# Side-chain substitutions in a nanobody against a Parachlamydiales monooxygenase

The target is an antibiotic biosynthesis monooxygenase from Parachlamydiales.

Target sequence: MFAVIYRGYVKTGCEAYYLECWTTVASYFVEECGALGSTLHKTDEGMWIAYSKWPDKATRDALWSSGKGEANAKLPLHVQEAINGLKLCLEEEKLLPEICMEVLEEIAPRRF

Starting nanobody, numbered sequentially along the chain: QVQLQESGGGLVQAGGSLRLSCAASGSLANIAVVGWYRQAPGKQRELVAVIGITMKNYADSVKGRFTISRDNAKNTVYLQMDSLRPEDTAVYYCNAVERGIYGDSYWGQGTQVTVSS

The two are predicted to dock like this:
Amino acid sequence: MFAVIYRGYVKTGCEAYYLECWTTVASYFVEECGALGSTLHKTDEGMWIAYSKWPDKATRDALWSSGKGEANAKLPLHVQEAINGLKLCLEEEKLLPEICMEVLEEIAPRRF
Amino acid sequence: QVQLQESGGGLVQAGGSLRLSCAASGSLANIAVVGWYRQAPGKQRELVAVIGITMKNYADSVKGRFTISRDNAKNTVYLQMDSLRPEDTAVYYCNAVERGIYGDSYWGQGTQVTVSS
Repeated sequence: MFAVIYRGYVKTGCEAYYLECWTTVASYFVEECGALGSTLHKTDEGMWIAYSKWPDKATRDALWSSGKGEANAKLPLHVQEAINGLKLCLEEEKLLPEICMEVLEEIAPRRF
Repeated sequence: QVQLQESGGGLVQAGGSLRLSCAASGSLANIAVVGWYRQAPGKQRELVAVIGITMKNYADSVKGRFTISRDNAKNTVYLQMDSLRPEDTAVYYCNAVERGIYGDSYWGQGTQVTVSS
């Protein structure tokens, strides 16, 4: 099982639009692309952090075009547009690399 | 490569209207989204409005007063600003983002809007 953390800073006034774009993208990935869940966080210091799980890294990577880092052209236009909306909202001078992780153990609450 | 130039700024009385233009020197065909930002003296630059191919979004402070539009034939994005207030006084910048998460983004030089009471 593969997990990834995305980190960044959202430009002033973009917060609602960023959340809308992120929700569009993350929902589509879970519903149509095999993602195993995603959670978006904001730290007390103002950093925005997304945590996402996948069956494996190759499944996540298939959603991106090789080379230029464009969204896969087979994604619906509204999902591709939302991905570009995320970029518009991020502080370009504060971009941080993704953190790729192997999931070693997961403890979840008991469901009733 | 795209170069952006804002125009249409100026001095206007409160309650008045202005139309800003963001003209691109290249085709907008590879541009996925265009945003208008503003920066008032002593404040951080903030998003005002954004337009994509299928969607628009506005900051709450300008909803119902500002309208963003796109004319691909003229390679131009517009911001129609109605019912202007002194609080709208700022330098307005356009920002265009190419398709793809790693696509380039481009900024204009800004145009001054001053709303007198």

All structures and binding effects here are predictions from computer-modelled interfaces, not measurements.

## Round 1: V50Y and I53L

These two CDR2 substitutions score far below the parent sequence, initially the starting nanobody. In the parent, Val50 rests against the target's Tyr17 and Leu88, while Ile53 meets target Leu77 and hydrogen-bonds through its backbone to Glu81. The variant cannot be placed reliably. Tyrosine may be too large for the valine's space, but the two effects are inseparable.

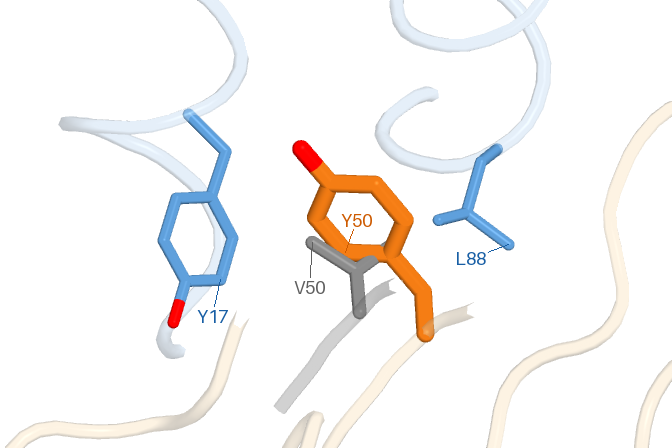
V50Y beside target Tyr17 and Leu88, with the old side chain gray, the new one orange and target residues blue. Here and below, any dashes link polar atoms that lie close in one sampled model; the text follows the consensus of the predictions, so the two can differ.

## Round 2: R99D and G100R

This CDR3 pair is predicted to weaken binding. The binder's Arg99 only grazes the target, whereas Gly100 makes a backbone hydrogen bond to target Asn84. No dependable binding arrangement emerges for the variant. Glycine allows close approaches and unusual backbone angles, which arginine may not reproduce.

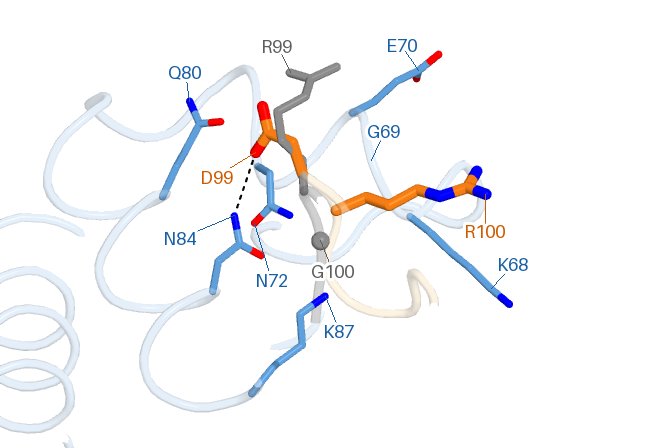
G100R and R99D near target Lys68, Glu70, Gln80 and Asn84.

## Round 3: R99Y and G100L

With uncharged replacements at the same positions, the design scores below the parent sequence. Its placement is uncertain, leaving the backbone bond to target Asn84 in doubt. The shared loss of glycine suggests a problem of shape more than charge, although binder position 99 changes both times.

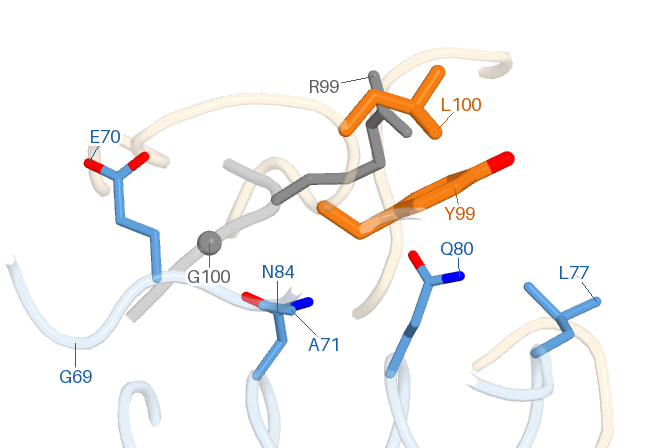
R99Y and G100L near target Glu70, Leu77, Gln80 and Asn84.

## Round 4: G100L and S105R

A large loss of binding is predicted for this CDR3 combination. Besides replacing the glycine, it removes binder Ser105, a hydrogen-bond partner of target Glu92. Arginine could in principle pair with that acid, but the modelled complex is too uncertain to show it.

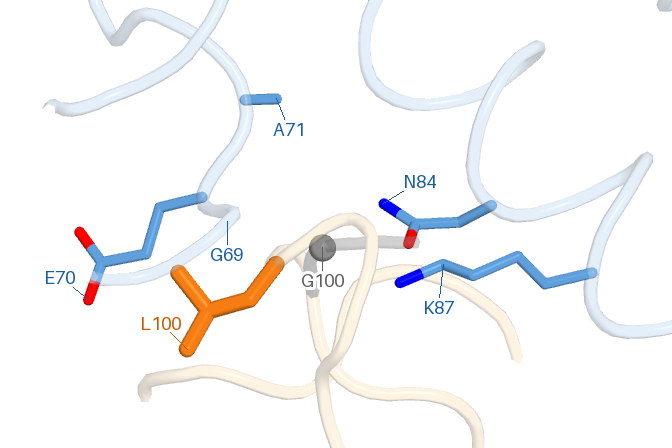
G100L near target Gly69, Glu70, Asn84 and Lys87.

## Round 5: A32K and N57M

The variant scores below the parent sequence. Ala32 in CDR1 lies against target Asn84, and Asn57 in CDR2 touches target Tyr17 and hydrogen-bonds to Glu20. Both replacements are longer, and methionine cannot donate that bond. Without a trustworthy model of the complex, the cause stays open.

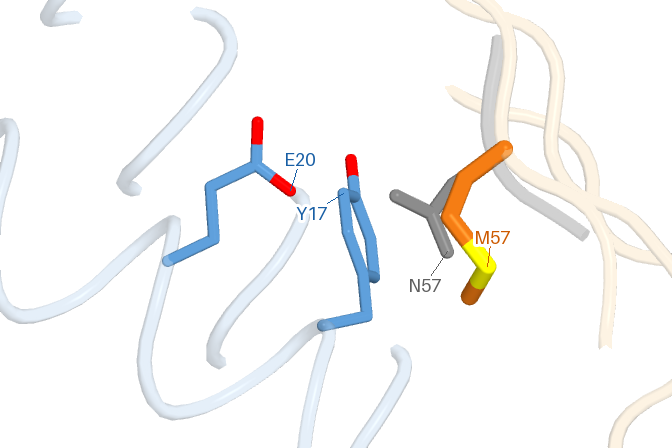
N57M beside target Tyr17 and Glu20.

## Round 6: K56R and N57A

These CDR2 substitutions score level with the parent sequence, which is retained. Neither lysine nor arginine at binder position 56 keeps a steady contact. Ala57 still touches target Tyr17 but gives up the bond to Glu20, so that bond appears dispensable.

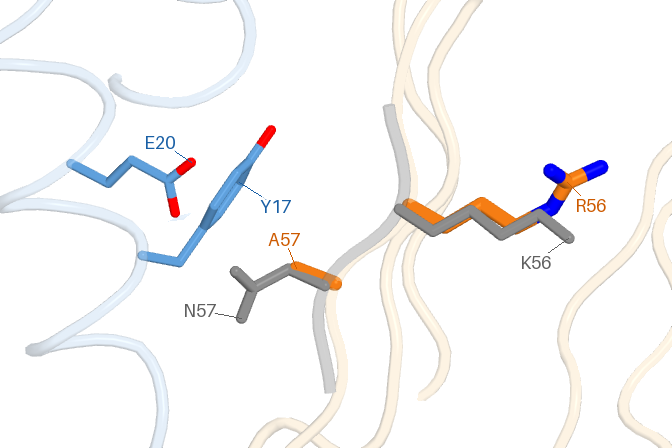
N57A and K56R with target Tyr17 and Glu20.

## Round 7: N57P and G100R

Binding is predicted to weaken with this pair. The binder's contacts from Asn57 to target Tyr17 and Glu20, and from Gly100 to target Asn84, give way to an unresolved arrangement. Proline restricts the CDR2 backbone and arginine adds bulk to CDR3, so either could be responsible.

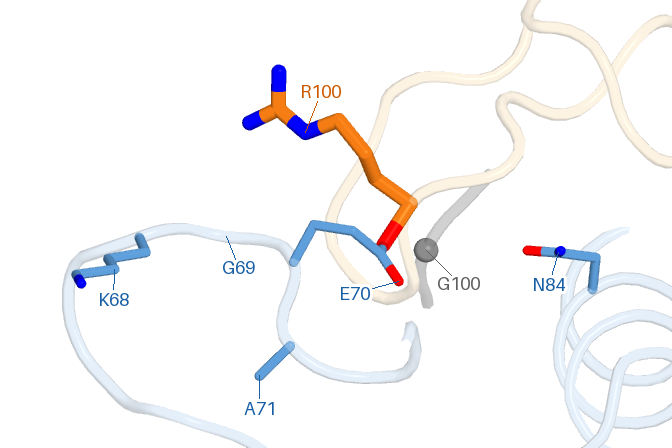
G100R near target Lys68, Gly69, Glu70 and Asn84.

## Round 8: Y102E and S105Y

No appreciable change in binding is predicted, and the parent sequence stays. In CDR3, Tyr102 lies against target Lys68 and Gly69, whereas Glu102 merely brushes Lys68 and Lys87. Binder Tyr105 trades the serine's bond to target Glu92 for one to the Lys87 backbone and leans on both residues. Gains and losses may cancel.

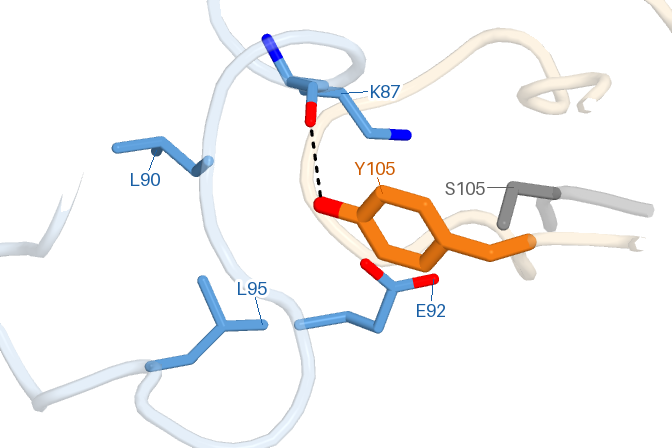
S105Y near target Lys87, Leu90, Glu92 and Leu95.

## Round 9: M55K and N57F

This CDR2 pair scores far above the parent sequence. Binder Met55 rests on target Tyr17 and Glu81; Lys55 instead forms a salt bridge with target Glu20 and a backbone hydrogen bond to Glu81. Binder Phe57 drops the asparagine's bond to Glu20 and covers target Ala16 and Tyr17. The binder's Leu47 also gains contact with target Tyr17, and its Thr54 with target His78 and Glu81.

A likely reading is that the acidic patch now has a complementary charge, with a ring covering the nonpolar surface beside it. Both substitutions enter the parent sequence.

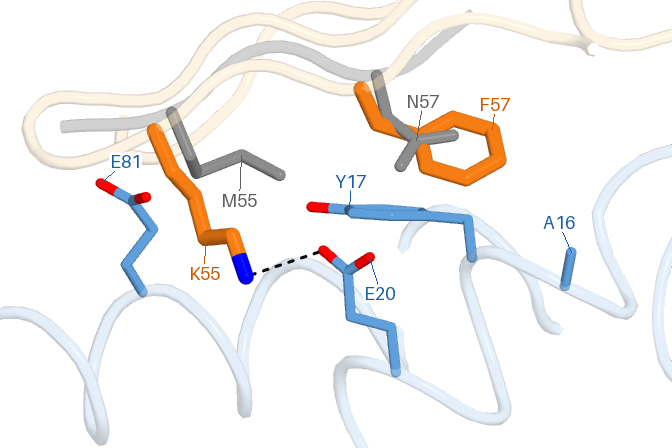
N57F and M55K with target Ala16, Tyr17, Glu20 and Glu81.

## Round 10: V33F and R99V

Against the new parent sequence, these substitutions are predicted to weaken binding greatly. In CDR1, Phe33 keeps the valine's contacts with target Asn84 and Leu88 and adds Gly85. Binder Val99 loses the hydrogen bond that Arg99 now makes to target Gln80. The framework's Tyr37 also loses its hold on target Lys11, Cys14 and the Leu88 backbone, perhaps because the added ring displaces the binder.

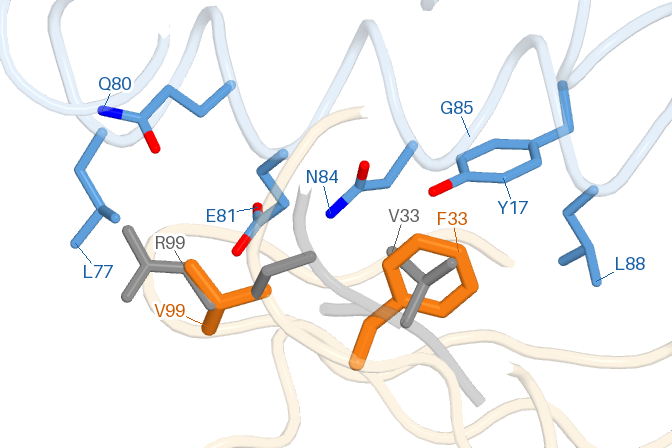
V33F and R99V near target Gln80, Asn84, Gly85 and Leu88.

## Round 11: G35Y and I53S

The design scores far below the parent sequence and settles into no convincing complex. Gly35 in CDR1 just reaches target Leu88, so a tyrosine there may crowd the interface. In CDR2, serine supplies much less nonpolar surface than Ile53 offers to target Leu77.

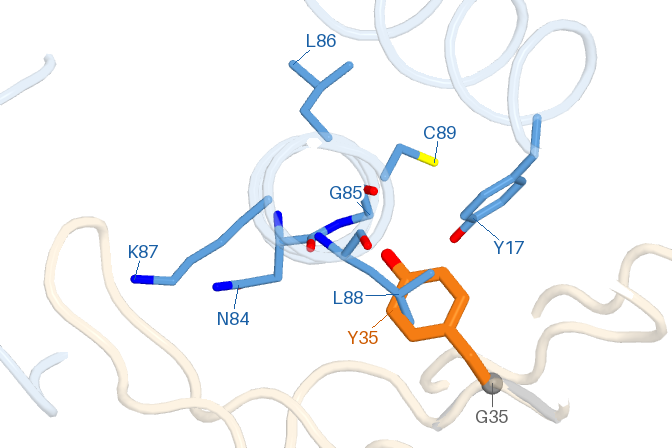
G35Y, with the variant laid onto the earlier design's pose, near target Tyr17, Asn84, Lys87 and Leu88.

## Round 12: V97T and G103R

Much weaker binding is predicted for this CDR3 pair. Binder Val97 sits against target Lys87 and Leu88, but the similarly shaped, more polar threonine only skims Asn84 and Leu88. Binder Val50 loses Leu88 too. Arg103 makes fuller contact with target Lys87 than the glycine does, yet brings like charges together. Both poorer packing and repulsion could contribute.

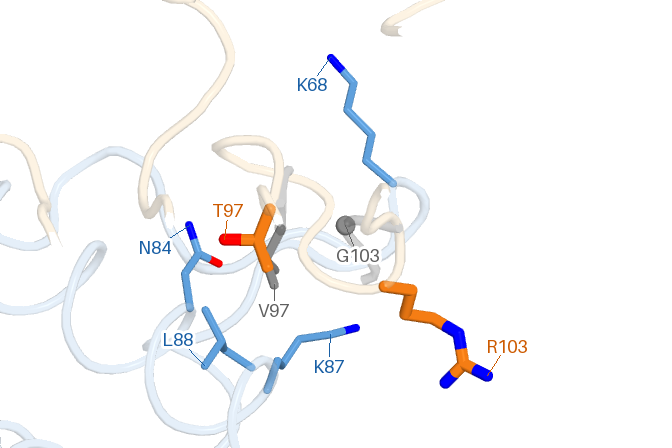
V97T and G103R near target Lys68, Asn84, Lys87 and Leu88.

## Round 13: A32Q and V33N

Two amides in CDR1 score below the parent sequence. Gln32 exchanges the alanine's close contact with target Asn84 for glancing ones. Asn33 hydrogen-bonds to target Tyr17 and the Glu81 backbone but leaves Leu88, and binder Lys55 loses its backbone bond to Glu81. The new bonds apparently do not repay what is lost.

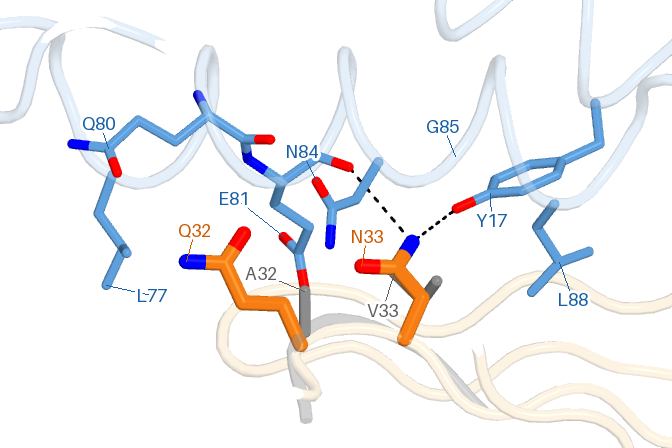
V33N and A32Q near target Tyr17, Glu81, Asn84 and Leu88.

## Round 14: K55W and E98H

Together these are predicted to weaken binding sharply. Binder Trp55 lies against target Tyr17 and Glu81 but cannot form the salt bridge to Glu20. In CDR3, His98 loses the backbone bond that Glu98 makes to target Asn84, and CDR1 contacts with target Asn84 and Leu88 also lapse. A large ring seems a poor exchange for the charge.

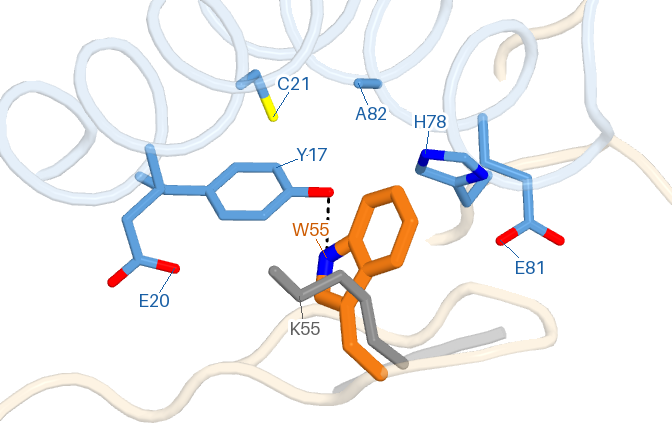
K55W near target Tyr17, Glu20, His78 and Glu81.

## Round 15: K55F and V97P

This variant falls far below the parent sequence in score. Binder Phe55 contacts target Tyr17, without the lysine's bonds to Glu20 and Glu81. Binder Pro97 keeps target Lys87 and Leu88 and adds Asn84, and CDR3 gains backbone bonds elsewhere. The missing salt bridge, and the same CDR1 losses as in the previous round, may outweigh these additions.

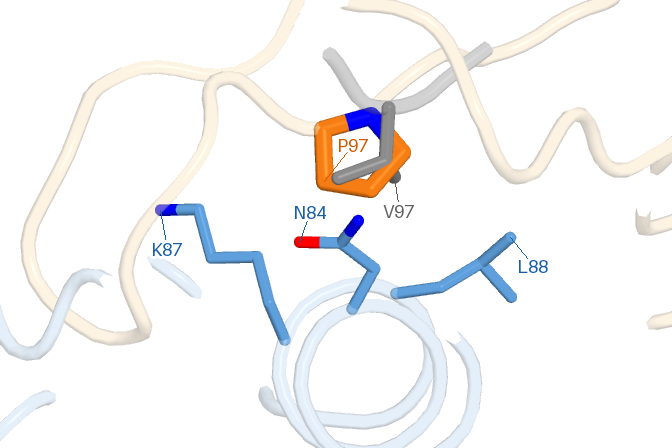
V97P beside target Asn84, Lys87 and Leu88.

## Round 16: V97W and D104S

The prediction for this CDR3 pair is weaker binding. Trp97 retains the valine's contacts with target Lys87 and Leu88 and extends to Glu92. Ser104, however, abandons the aspartate's salt bridge with target Lys68, and binder Thr54 loses packing against target His78 and Glu81. The extra aromatic surface does not appear to compensate.

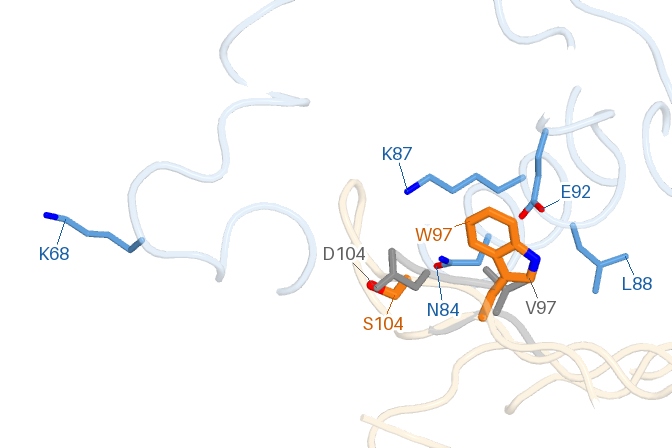
V97W and D104S near target Lys68, Lys87, Leu88 and Glu92.

## Round 17: F57N and Y102N

The design scores about the same as the parent sequence, which remains in place. Binder Asn57 keeps target Tyr17 but not Ala16. At binder position 102, tyrosine and asparagine alike only brush the target's Ser66 and Lys68. Since the phenylalanine can go at little apparent cost, Lys55 probably supplies most of the gain in round 9.

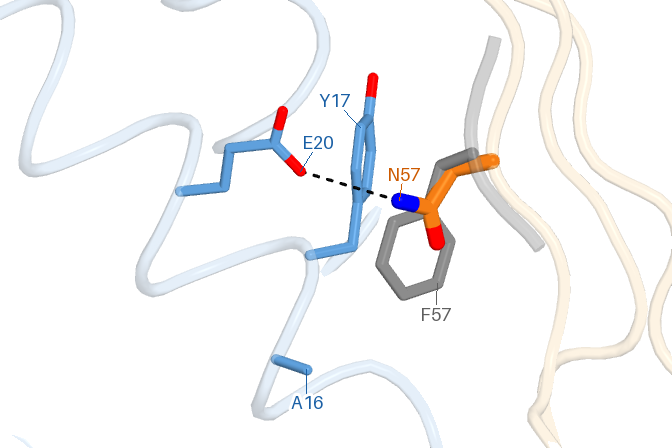
F57N beside target Ala16, Tyr17 and Glu20.

## Round 18: K55M and F57S

These CDR2 substitutions are predicted to weaken binding substantially. Met55 and Ser57 both touch target Tyr17, but the salt bridge to Glu20, the backbone bond to Glu81 and the contact with Ala16 disappear. Small residues at binder position 57 are tolerated in rounds 6 and 17, so the loss of lysine is the likelier cause.

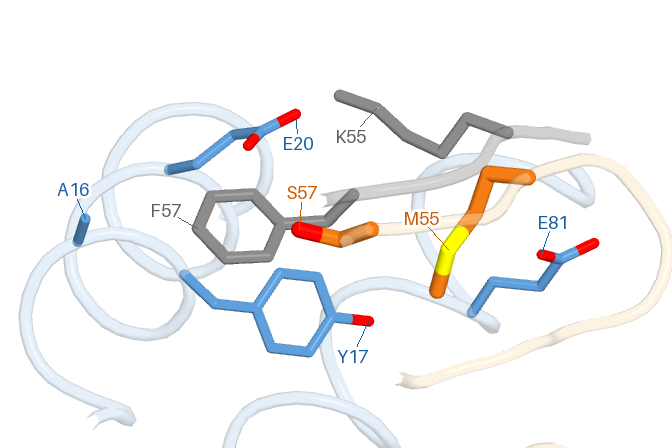
K55M and F57S with target Ala16, Tyr17, Glu20 and Glu81.

## Round 19: A32G and Y102D

This pair scores above the parent sequence and is carried forward. Binder Gly32 touches target Asn84 more lightly than alanine does, while neighbouring Val33 gains contact with target Gly85. Binder Asp102, like the tyrosine, barely reaches target Lys68. The contacts do not clearly explain the gain. CDR1 may settle closer, or the acid may favor the nearby lysine, although a glutamate there brings no net gain in round 8.

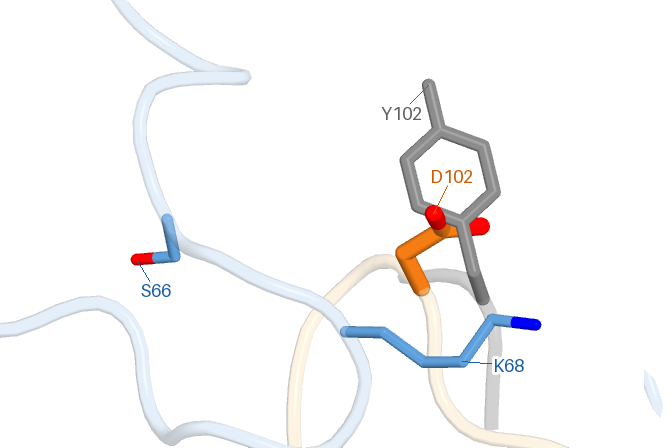
Y102D near target Ser66 and Lys68.

## What the predictions favor

The best design carries A32G, M55K, N57F and Y102D. It scores far above the starting nanobody, and its interface is modelled with confidence.

Final sequence: QVQLQESGGGLVQAGGSLRLSCAASGSLANIGVVGWYRQAPGKQRELVAVIGITKKFYADSVKGRFTISRDNAKNTVYLQMDSLRPEDTAVYYCNAVERGIDGDSYWGQGTQVTVSS

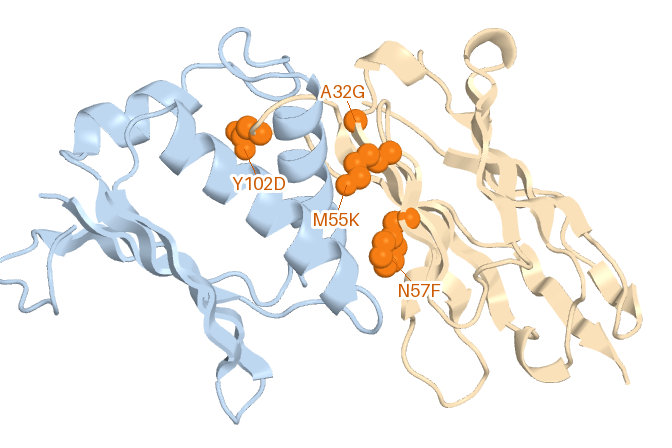
The whole final complex, with the target pale blue, the binder pale orange and side chains that differ from the start as orange spheres.

The predictions favor lysine at binder position 55, facing target Glu20; every variant with a nonpolar replacement for it scores far lower. An acid at binder position 104 makes a second salt bridge, with target Lys68. Binder positions 57 and 102 are more permissive, with phenylalanine and aspartate in the best design.

Around target Leu88 and Tyr17, the models prefer compact nonpolar side chains: valine at binder positions 33, 50 and 97, with Ile53 against target Leu77. Binder Thr54 hydrogen-bonds to target Glu81, and the backbone of binder Glu98 and Gly100 to target Asn84. Framework residues Tyr37, Gln44, Glu46 and Leu47 hold the target's Lys11 to Cys14 stretch, though they are never varied.

Because substitutions come in pairs, each single-position preference is an inference. With that limit, the predictions argue against adding bulk at binder positions 32, 35 and 100, against large rings or polar groups in place of the interface valines, and against trading either salt bridge for more contact surface.